A minibinder for a lactose/cellobiose-specific IIB subunit

The starting design was a 93-residue minibinder that sat with two strands and a helix against its target, the lactose/cellobiose-specific IIB subunit of a phosphotransferase system (PTS) from Olsenella profusa. All the structures and binding effects described here were computed, and none was measured.

Target sequence: MRKVYLFCSAGMSTSMLAQRMQAVADEHEIPVRVDAFSVKQVDDICASDHPDVMLIGPQARFMYDSIHERHPDIPCAVIDQDDYGSLNGDRVLRQAIYLLKHEKQEGRA

Starting binder sequence: DDDLEELEKIKEKIKEVIEKYYDYVEMEIVKVDEDDDGIYYKIPAKFKDDGEWVDASFTFYPRKGGKWKLFEIDADNPEEYFPLVEEILERLQ

Here is the predicted structure of the unmutated complex.
Amino acid sequence: MRKVYLFCSAGMSTSMLAQRMQAVADEHEIPVRVDAFSVKQVDDICASDHPDVMLIGPQARFMYDSIHERHPDIPCAVIDQDDYGSLNGDRVLRQAIYLLKHEKQEGRA
Amino acid sequence: DDDLEELEKIKEKIKEVIEKYYDYVEMEIVKVDEDDDGIYYKIPAKFKDDGEWVDASFTFYPRKGGKWKLFEIDADNPEEYFPLVEEILERLQ
Repeated sequence: MRKVYLFCSAGMSTSMLAQRMQAVADEHEIPVRVDAFSVKQVDDICASDHPDVMLIGPQARFMYDSIHERHPDIPCAVIDQDDYGSLNGDRVLRQAIYLLKHEKQEGRA
Repeated sequence: DDDLEELEKIKEKIKEVIEKYYDYVEMEIVKVDEDDDGIYYKIPAKFKDDGEWVDASFTFYPRKGGKWKLFEIDADNPEEYFPLVEEILERLQ
């Protein structure tokens, strides 16, 4: 079971996006667990748990470089603003799977 | 402005869905943030559920082509209101 963690503002959008991603994963029998956390929790979560992929919400994109420097062994990317706002669970899950397949792929372009 | 007229239409669609289930709905459009790419507007919605006030909000960001894009949703007790918000999202499509 691979851990796909979203780090955004703590809010309804992030929880709903995670739920929609999980629904897509379950529908296609993809063995991932999607959970959502505040971006302020990144270091605590990484210390107590081991996400396989970190996805950073667009509101917190300015933190991407710092997060990646502190946790370079975990694939990390910023969620596209349109995908986040529309709660596009399919496209965001596809991004996470791409990162899992291509280990250490930089998400910031 | 013409862009705000489109947000007013979106607000009315959201209000219409909430009013199916709740007797009182108060909404408005508020400018809440601004970055290099644009201006964010929030549509707060306040309604009463079984005697308790609930605050929700829908934040929008304009895109080229005159289409408003949802940026963020927030609500008190968000898990209780996932079904309401799912219906709102369907209405806005």

The binder's second helix gathered Pro78, Phe82 and Val85 around a hydrophobic patch formed by target Met12 and Met16, while its Glu86 made a salt bridge to target Arg20. On the fourth strand, binder Ile73 packed against target Met12 and hydrogen-bonded through its backbone to Ser13, and binder Phe71 and Glu72 met target Gln59. From the third strand, binder Tyr61 rested on target Gln81 and binder Arg63 paired with target Asp82. Each step mutated the parent, meaning the best binder up to that point.

Step 1, Tyr61Asn + Leu70Ile + Phe71Tyr + Phe82Tyr, was predicted to diminish binding. The parent's rings at 61, 71 and 82 had all lain against the target, with Phe82 spanning target Met12, Ser15, Met16 and Gln19. Making them more polar may have spoiled that packing, but the variant could not be placed reliably, and no single mutation could be blamed.

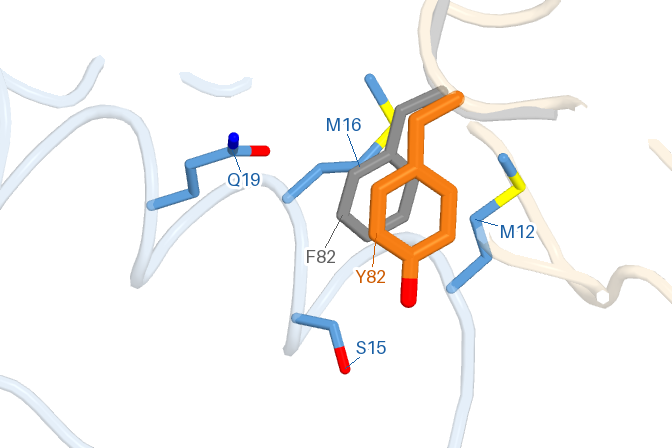
Phe82Tyr is overlaid on the parent's pose, with the old side chain gray, the new one orange, and target Met12, Ser15, Met16 and Gln19 blue. The close-ups each come from a single predicted structure, whose polar contacts are dashed; the text counts only contacts that most of the models share.

In step 2, Val85Tyr, computed binding went down. The compact valine had nestled against target Met12 and Met16, whereas the tyrosine variant had no dependable placement. A large ring with a polar tip probably did not fit between the helix and those methionines.

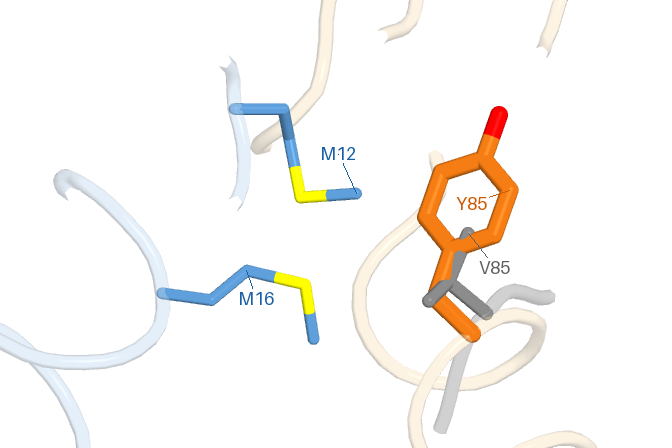
Val85Tyr is shown beside target Met12 and Met16.

Step 3, Leu70Lys, left the design less likely to bind, by the model. The leucine had only grazed target Gly85, yet with lysine the binding arrangement became uncertain. Perhaps the position needed leucine's hydrophobic shape, although so light a contact explained little.

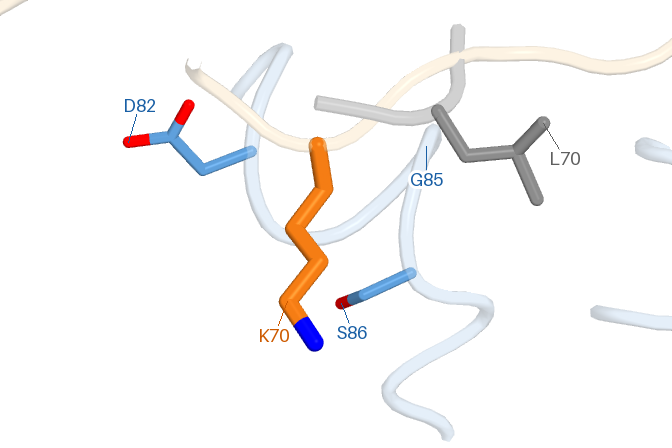
Leu70Lys appears with target Asp82, Gly85 and Ser86.

Step 4 combined Arg63His + Ile73Pro + Ala75Asn, and predicted binding fell. No trustworthy complex emerged, but chemistry suggested some causes. Proline lacks a backbone amide hydrogen and distorts strands, a poor match for a position bonded through its backbone to target Ser13. Histidine was also unlikely to keep the salt bridge to target Asp82, and asparagine put a polar group near target Met12.

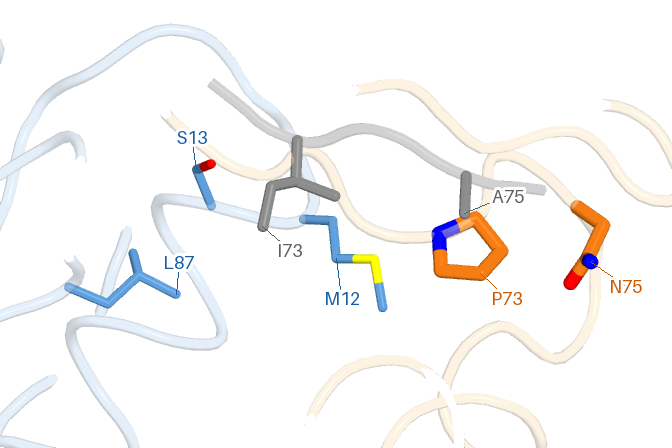
Ile73Pro + Ala75Asn is overlaid on the parent's pose near target Met12, Ser13 and Leu87.

Step 5, Leu70Ala + Glu72Asn + Phe82Met, lowered computed binding. It trimmed the leucine near target Gly85, shortened the side chain bonded to target Gln59, and replaced the broad ring on the methionine patch with a flexible chain. Any of these could have mattered, and the model left the new contacts unresolved.

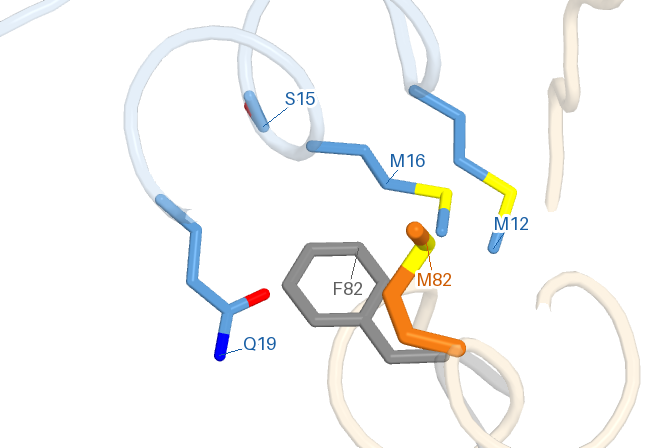
Phe82Met is overlaid on the parent's pose among target Met12, Ser15, Met16 and Gln19.

Step 6, Asp35Glu + Gly38Gln + Ile73Met, was predicted to boost binding, and the variant became the parent. Binder Met73 kept the backbone bonds to target Ser13 and the packing on Met12, where its flexibility may have allowed a closer fit. Binder Gln38 now brushed target Gln81, and binder Asp74 gained a hydrogen bond to the backbone of target Gly11. Position 35 had no lasting contact before or after. The credit belonged to the set as a whole.

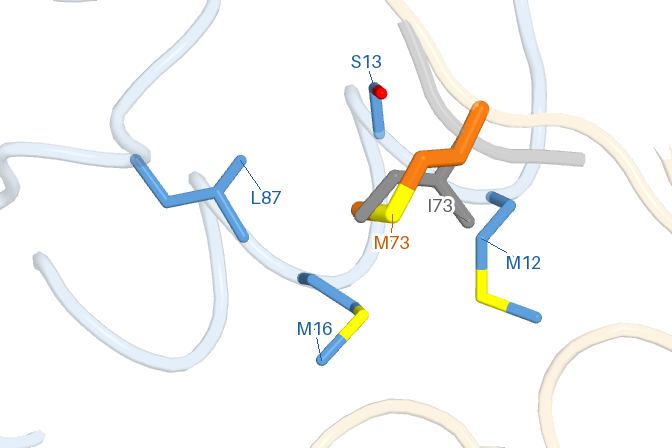
Ile73Met is shown with target Met12, Ser13, Met16 and Leu87.

With step 7, Tyr40Phe, computed binding went up, and the mutation was carried forward. The change removed only a hydroxyl from the second strand, and both rings merely skimmed target Gln81. The gain could be assigned to this mutation, but the contacts did not explain it.

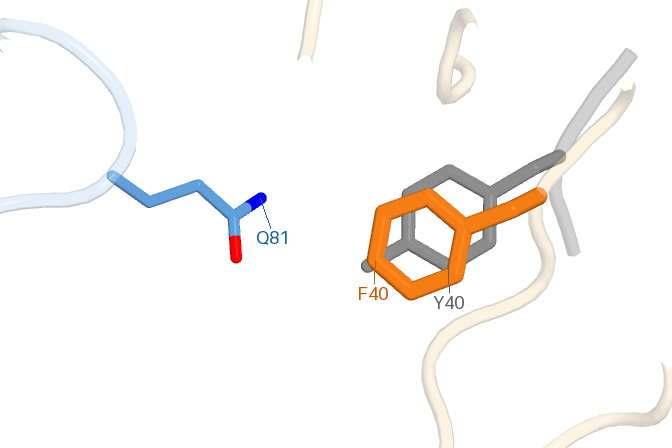
Tyr40Phe is drawn next to target Gln81.

Step 8, Glu86Asp, made the design less likely to bind, by the model. Aspartate kept the salt bridge to target Arg20 but lost the packing against target Met16. Glutamate had apparently done two jobs, supplying charge at its tip and hydrophobic contact along its stem, and a side chain one methylene shorter managed only the first.

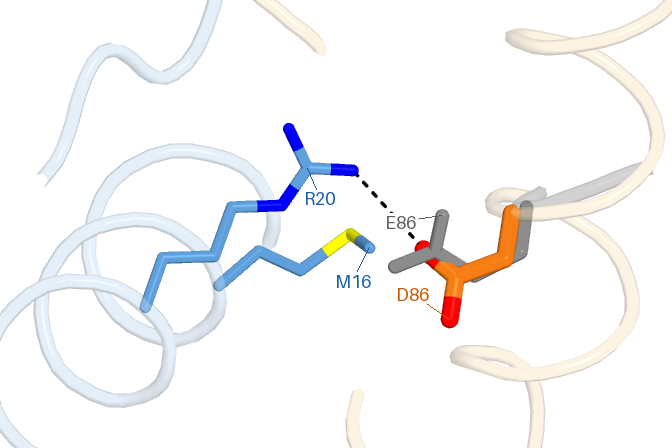
Glu86Asp appears beside target Met16 and Arg20.

Step 9, Phe40Met + Tyr61Phe + Glu86Asp, sent computed binding sharply down. In this parent, binder Tyr61 both packed on target Gln81 and hydrogen-bonded to Asp82, a bond phenylalanine could not make. The variant also lost the ring at 40 and repeated the unfavorable shortening at 86. Without a reliable complex, these costs could not be separated.

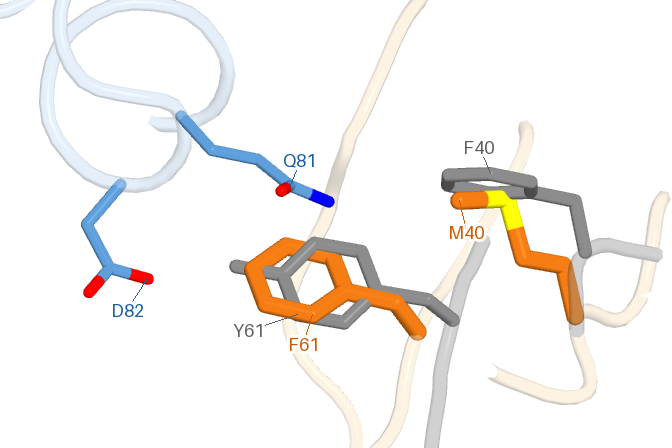
Tyr61Phe + Phe40Met is shown with target Gln81 and Asp82.

Step 10, Leu70Thr, was predicted to diminish binding greatly. As with lysine, replacing a leucine that hardly reached target Gly85 left the model unsure where the binder sat. Both a long charged residue and a short polar one had now fared badly, suggesting that the leucine helped shape the fourth strand's binding surface.

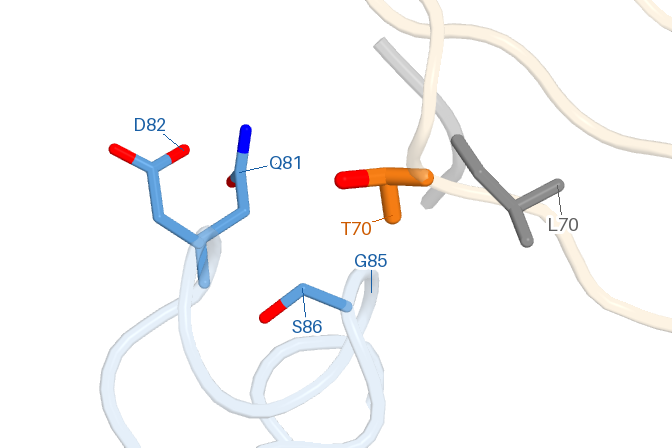
Leu70Thr is overlaid on the parent's pose near target Gln81, Asp82, Gly85 and Ser86.

Step 11, Glu5Arg + Phe40Tyr + Met73Ile, made the design far less likely to bind, by the model. It restored the starting residues at 40 and 73, undoing the favorable change of step 7. Yet binder Ile73 still held target Met12 and Ser13, binder Tyr40 grazed target Arg61 and Gln81, and binder Ala75 gained packing on Met12. Position 5, on the first helix, made no steady contact either way. The contacts did not account for so large a loss.

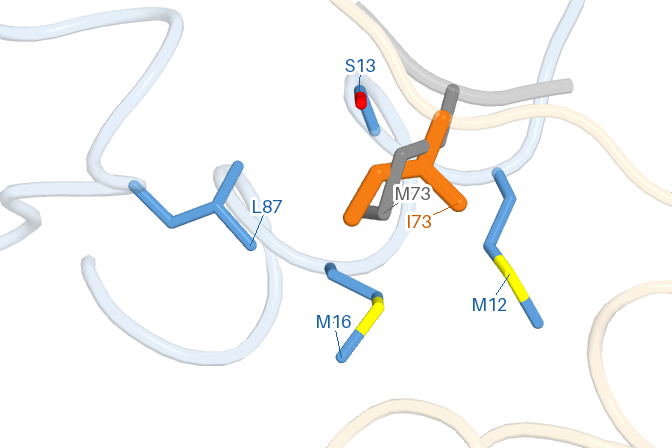
Met73Ile is drawn among target Met12, Ser13, Met16 and Leu87.

In step 12, Tyr61Arg + Lys69His + Met73Leu, predicted binding dropped steeply. The mutations removed the ring on target Gln81, replaced a positive residue near target Asp82, and put a branched side chain where methionine had met target Met12. Losing the ring was one plausible cause, though the variant's placement was too uncertain to tell.

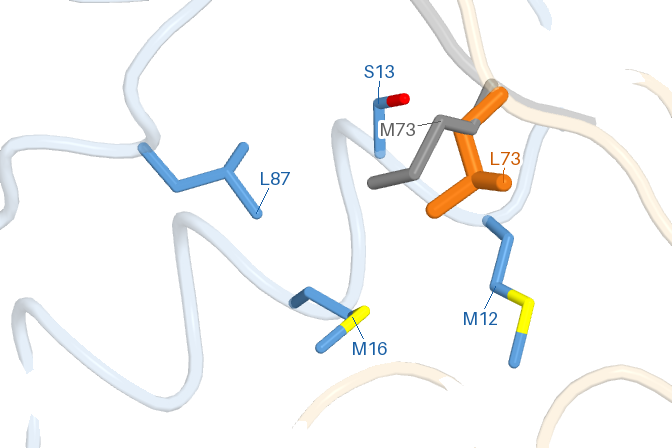
Met73Leu appears with target Met12, Ser13, Met16 and Leu87.

Step 13, Tyr61Ala, produced a large fall in computed binding. Alanine scarcely reached target Gln81, against which tyrosine had packed, and the hydrogen bond to target Asp82 disappeared. The side chain at 61 evidently mattered, but removing ring and hydroxyl together left open which mattered more.

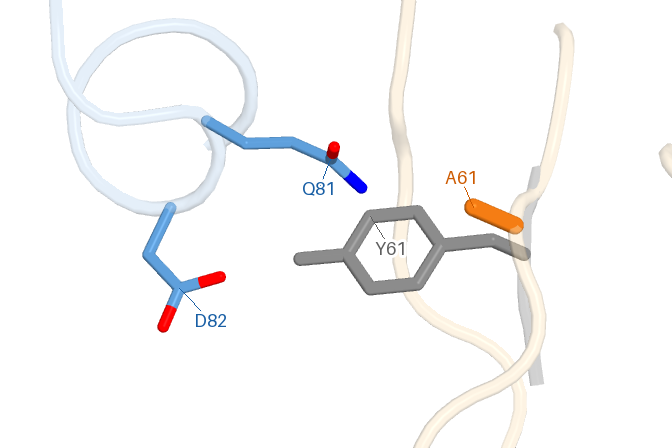
Tyr61Ala is shown beside target Gln81 and Asp82.

Step 14, Leu70Val + Phe71Leu + Glu72Pro, was predicted to diminish binding severely. Binder Phe71 had covered target Pro58, Gln59 and Gln81, while binder Glu72 had lain against target Ala10 and bonded to Gln59. The model found no convincing arrangement afterward. Smaller side chains and a proline probably disturbed both the surface and the backbone of the fourth strand.

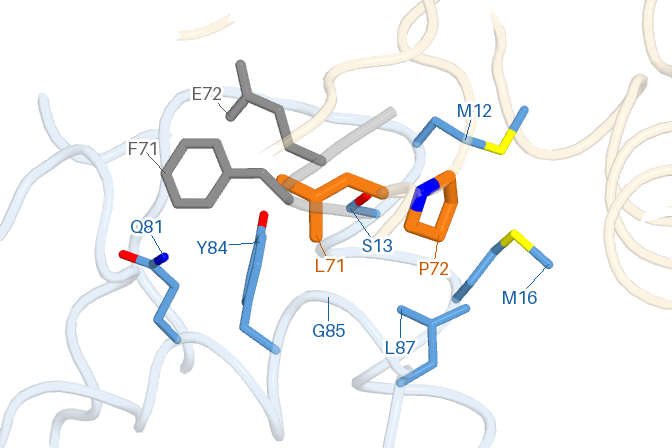
Phe71Leu + Glu72Pro is overlaid on the parent's pose, with target residues including Met12, Ser13, Gln81 and Tyr84.

After step 15, Glu72Leu + Asp74Asn + Tyr81Val, the design was much less likely to bind, by the model. Leucine could not supply glutamate's hydrogen bond to target Gln59. Binder Asp74 had lightly touched the target from Ser9 to Met12, and binder Tyr81 had just reached Met12. The missing bond was a reasonable suspect, but there was no reliable structure to check.

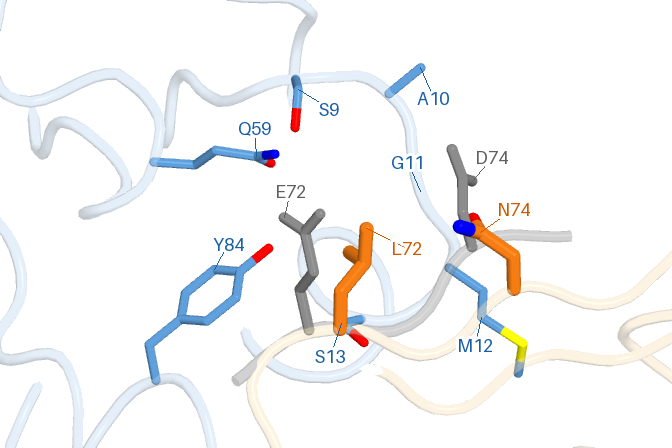
Glu72Leu + Asp74Asn is drawn with target Ser9 through Ser13, Gln59 and Tyr84.

Step 16, Phe40Tyr + Pro62Arg + Met73Ile, left computed binding essentially unchanged, and the parent stayed. Binder Ile73 preserved the contacts with target Met12 and Ser13, binder Tyr40 and Gln38 hydrogen-bonded to target Gln81, and binder Ala75 packed against Met12. The same reversions had fared far worse alongside Glu5Arg in step 11. Pro62Arg may therefore have helped, or Glu5Arg may have hurt, although neither arginine steadily touched the target.

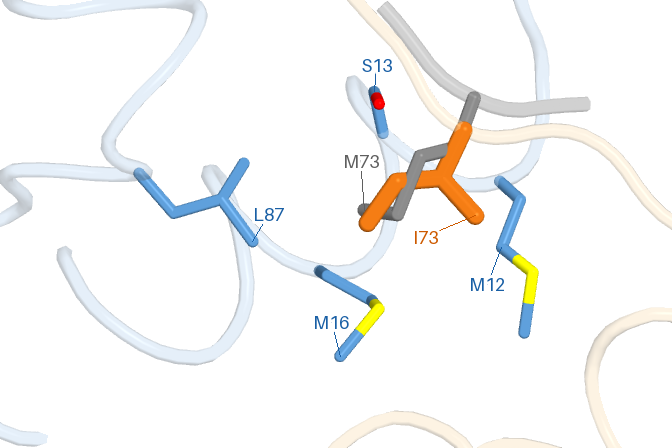
Met73Ile is shown beside target Met12, Ser13, Met16 and Leu87.

Step 17, Tyr21His + Arg63Ile + Gln93Arg, made the design more likely to bind, by the model, and gave a new parent. Target Asp82 lost both its salt bridge to binder Arg63 and its hydrogen bond to binder Tyr61, while binder Lys69 came to pack against it. Positions 21, on the first helix, and 93, at the chain's end, had no steady contacts. The gain had no clear explanation at the interface, but those bonds to Asp82 were evidently dispensable here.

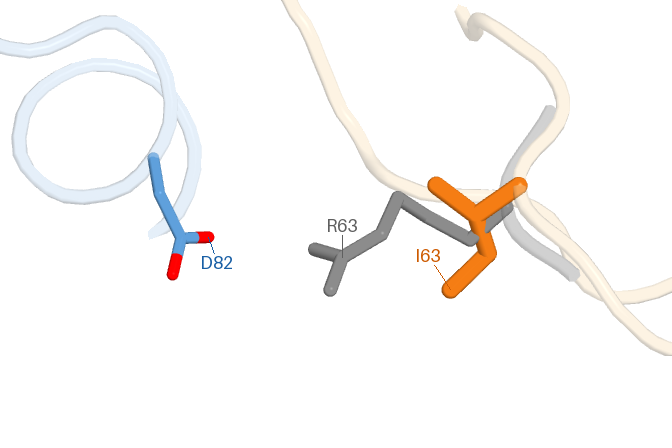
Arg63Ile appears next to target Asp82.

Step 18, Ala56Leu + Tyr61Phe + Pro62Arg + Ile63Arg, was predicted to boost binding, and all these third-strand mutations were kept. Binder Arg63 regained its salt bridge to target Asp82, binder Leu56 just reached target Met12, and binder Arg62 made no lasting contact. Binder Phe61 still packed on target Gln81, suggesting that the ring was the useful part of the tyrosine. Elsewhere, binder Gln38 gained a hydrogen bond to Gln81, while binder Lys69 and Leu70 lost their packing on target Asp82 and Gly85, respectively. No one mutation could be credited.

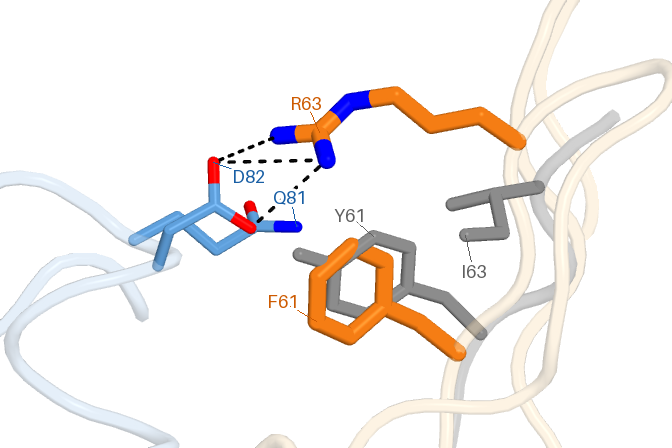
Tyr61Phe + Ile63Arg is shown with target Gln81 and Asp82.

In step 19, Gln38Phe + Phe71Tyr + Glu72Arg, computed binding went down substantially. Binder Phe38 lost the hydrogen bond to target Gln81, and binder Arg72 lay against target Ala10 instead of bonding to Gln59. The salt bridge from binder Arg63 to target Asp82 also vanished. Binder Tyr71 packed on target Gln59 and Gln81 and made backbone hydrogen bonds with them, but no longer covered Pro58. The new bonds apparently did not repay the losses.

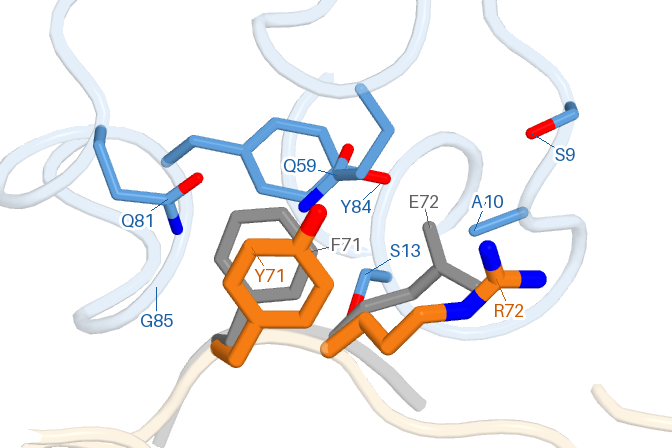
Phe71Tyr + Glu72Arg is drawn with target residues including Ala10, Gln59, Gln81 and Tyr84.

The best design overall was the one from step 18, which had a confidently modelled interface and was predicted to bind far better than the start. It carried Tyr21His + Asp35Glu + Gly38Gln + Tyr40Phe + Ala56Leu + Tyr61Phe + Pro62Arg + Ile73Met + Gln93Arg, with position 63 back at its original arginine.

Final binder sequence: DDDLEELEKIKEKIKEVIEKHYDYVEMEIVKVDEEDDQIFYKIPAKFKDDGEWVDLSFTFFRRKGGKWKLFEMDADNPEEYFPLVEEILERLR

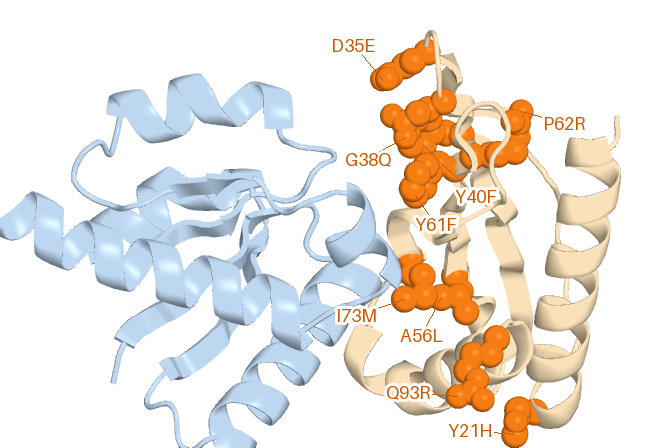
The whole final complex is shown with the target pale blue, the binder pale orange, and side chains that differ from the start as orange spheres.

For this target, the predictions favored hydrophobic cover over its Met12 and Met16, supplied by binder Met73, Ala75, Pro78, Phe82 and a compact Val85. Beside that patch, binder Glu86 was long enough to touch target Met16 while pairing with Arg20. They also favored an intact fourth strand, with leucine at 70, phenylalanine at 71 against target Pro58, Gln59 and Gln81, glutamate at 72 bonded to Gln59, and methionine or isoleucine at 73 with its backbone bonded to target Ser13.

Around target Gln81, the preferred binder had an aromatic ring at 61 and a hydrogen-bonding glutamine at 38. Its Arg63 and Lys69 formed salt bridges with target Asp82, though the arginine was not indispensable. The predictions argued against alanine at 61, lysine or threonine at 70, a bulky ring at 85 and a shorter acid at 86. Less directly, since these came only in combinations, they also disfavored putting proline in the fourth strand or replacing binder Phe71, Glu72 or Phe82.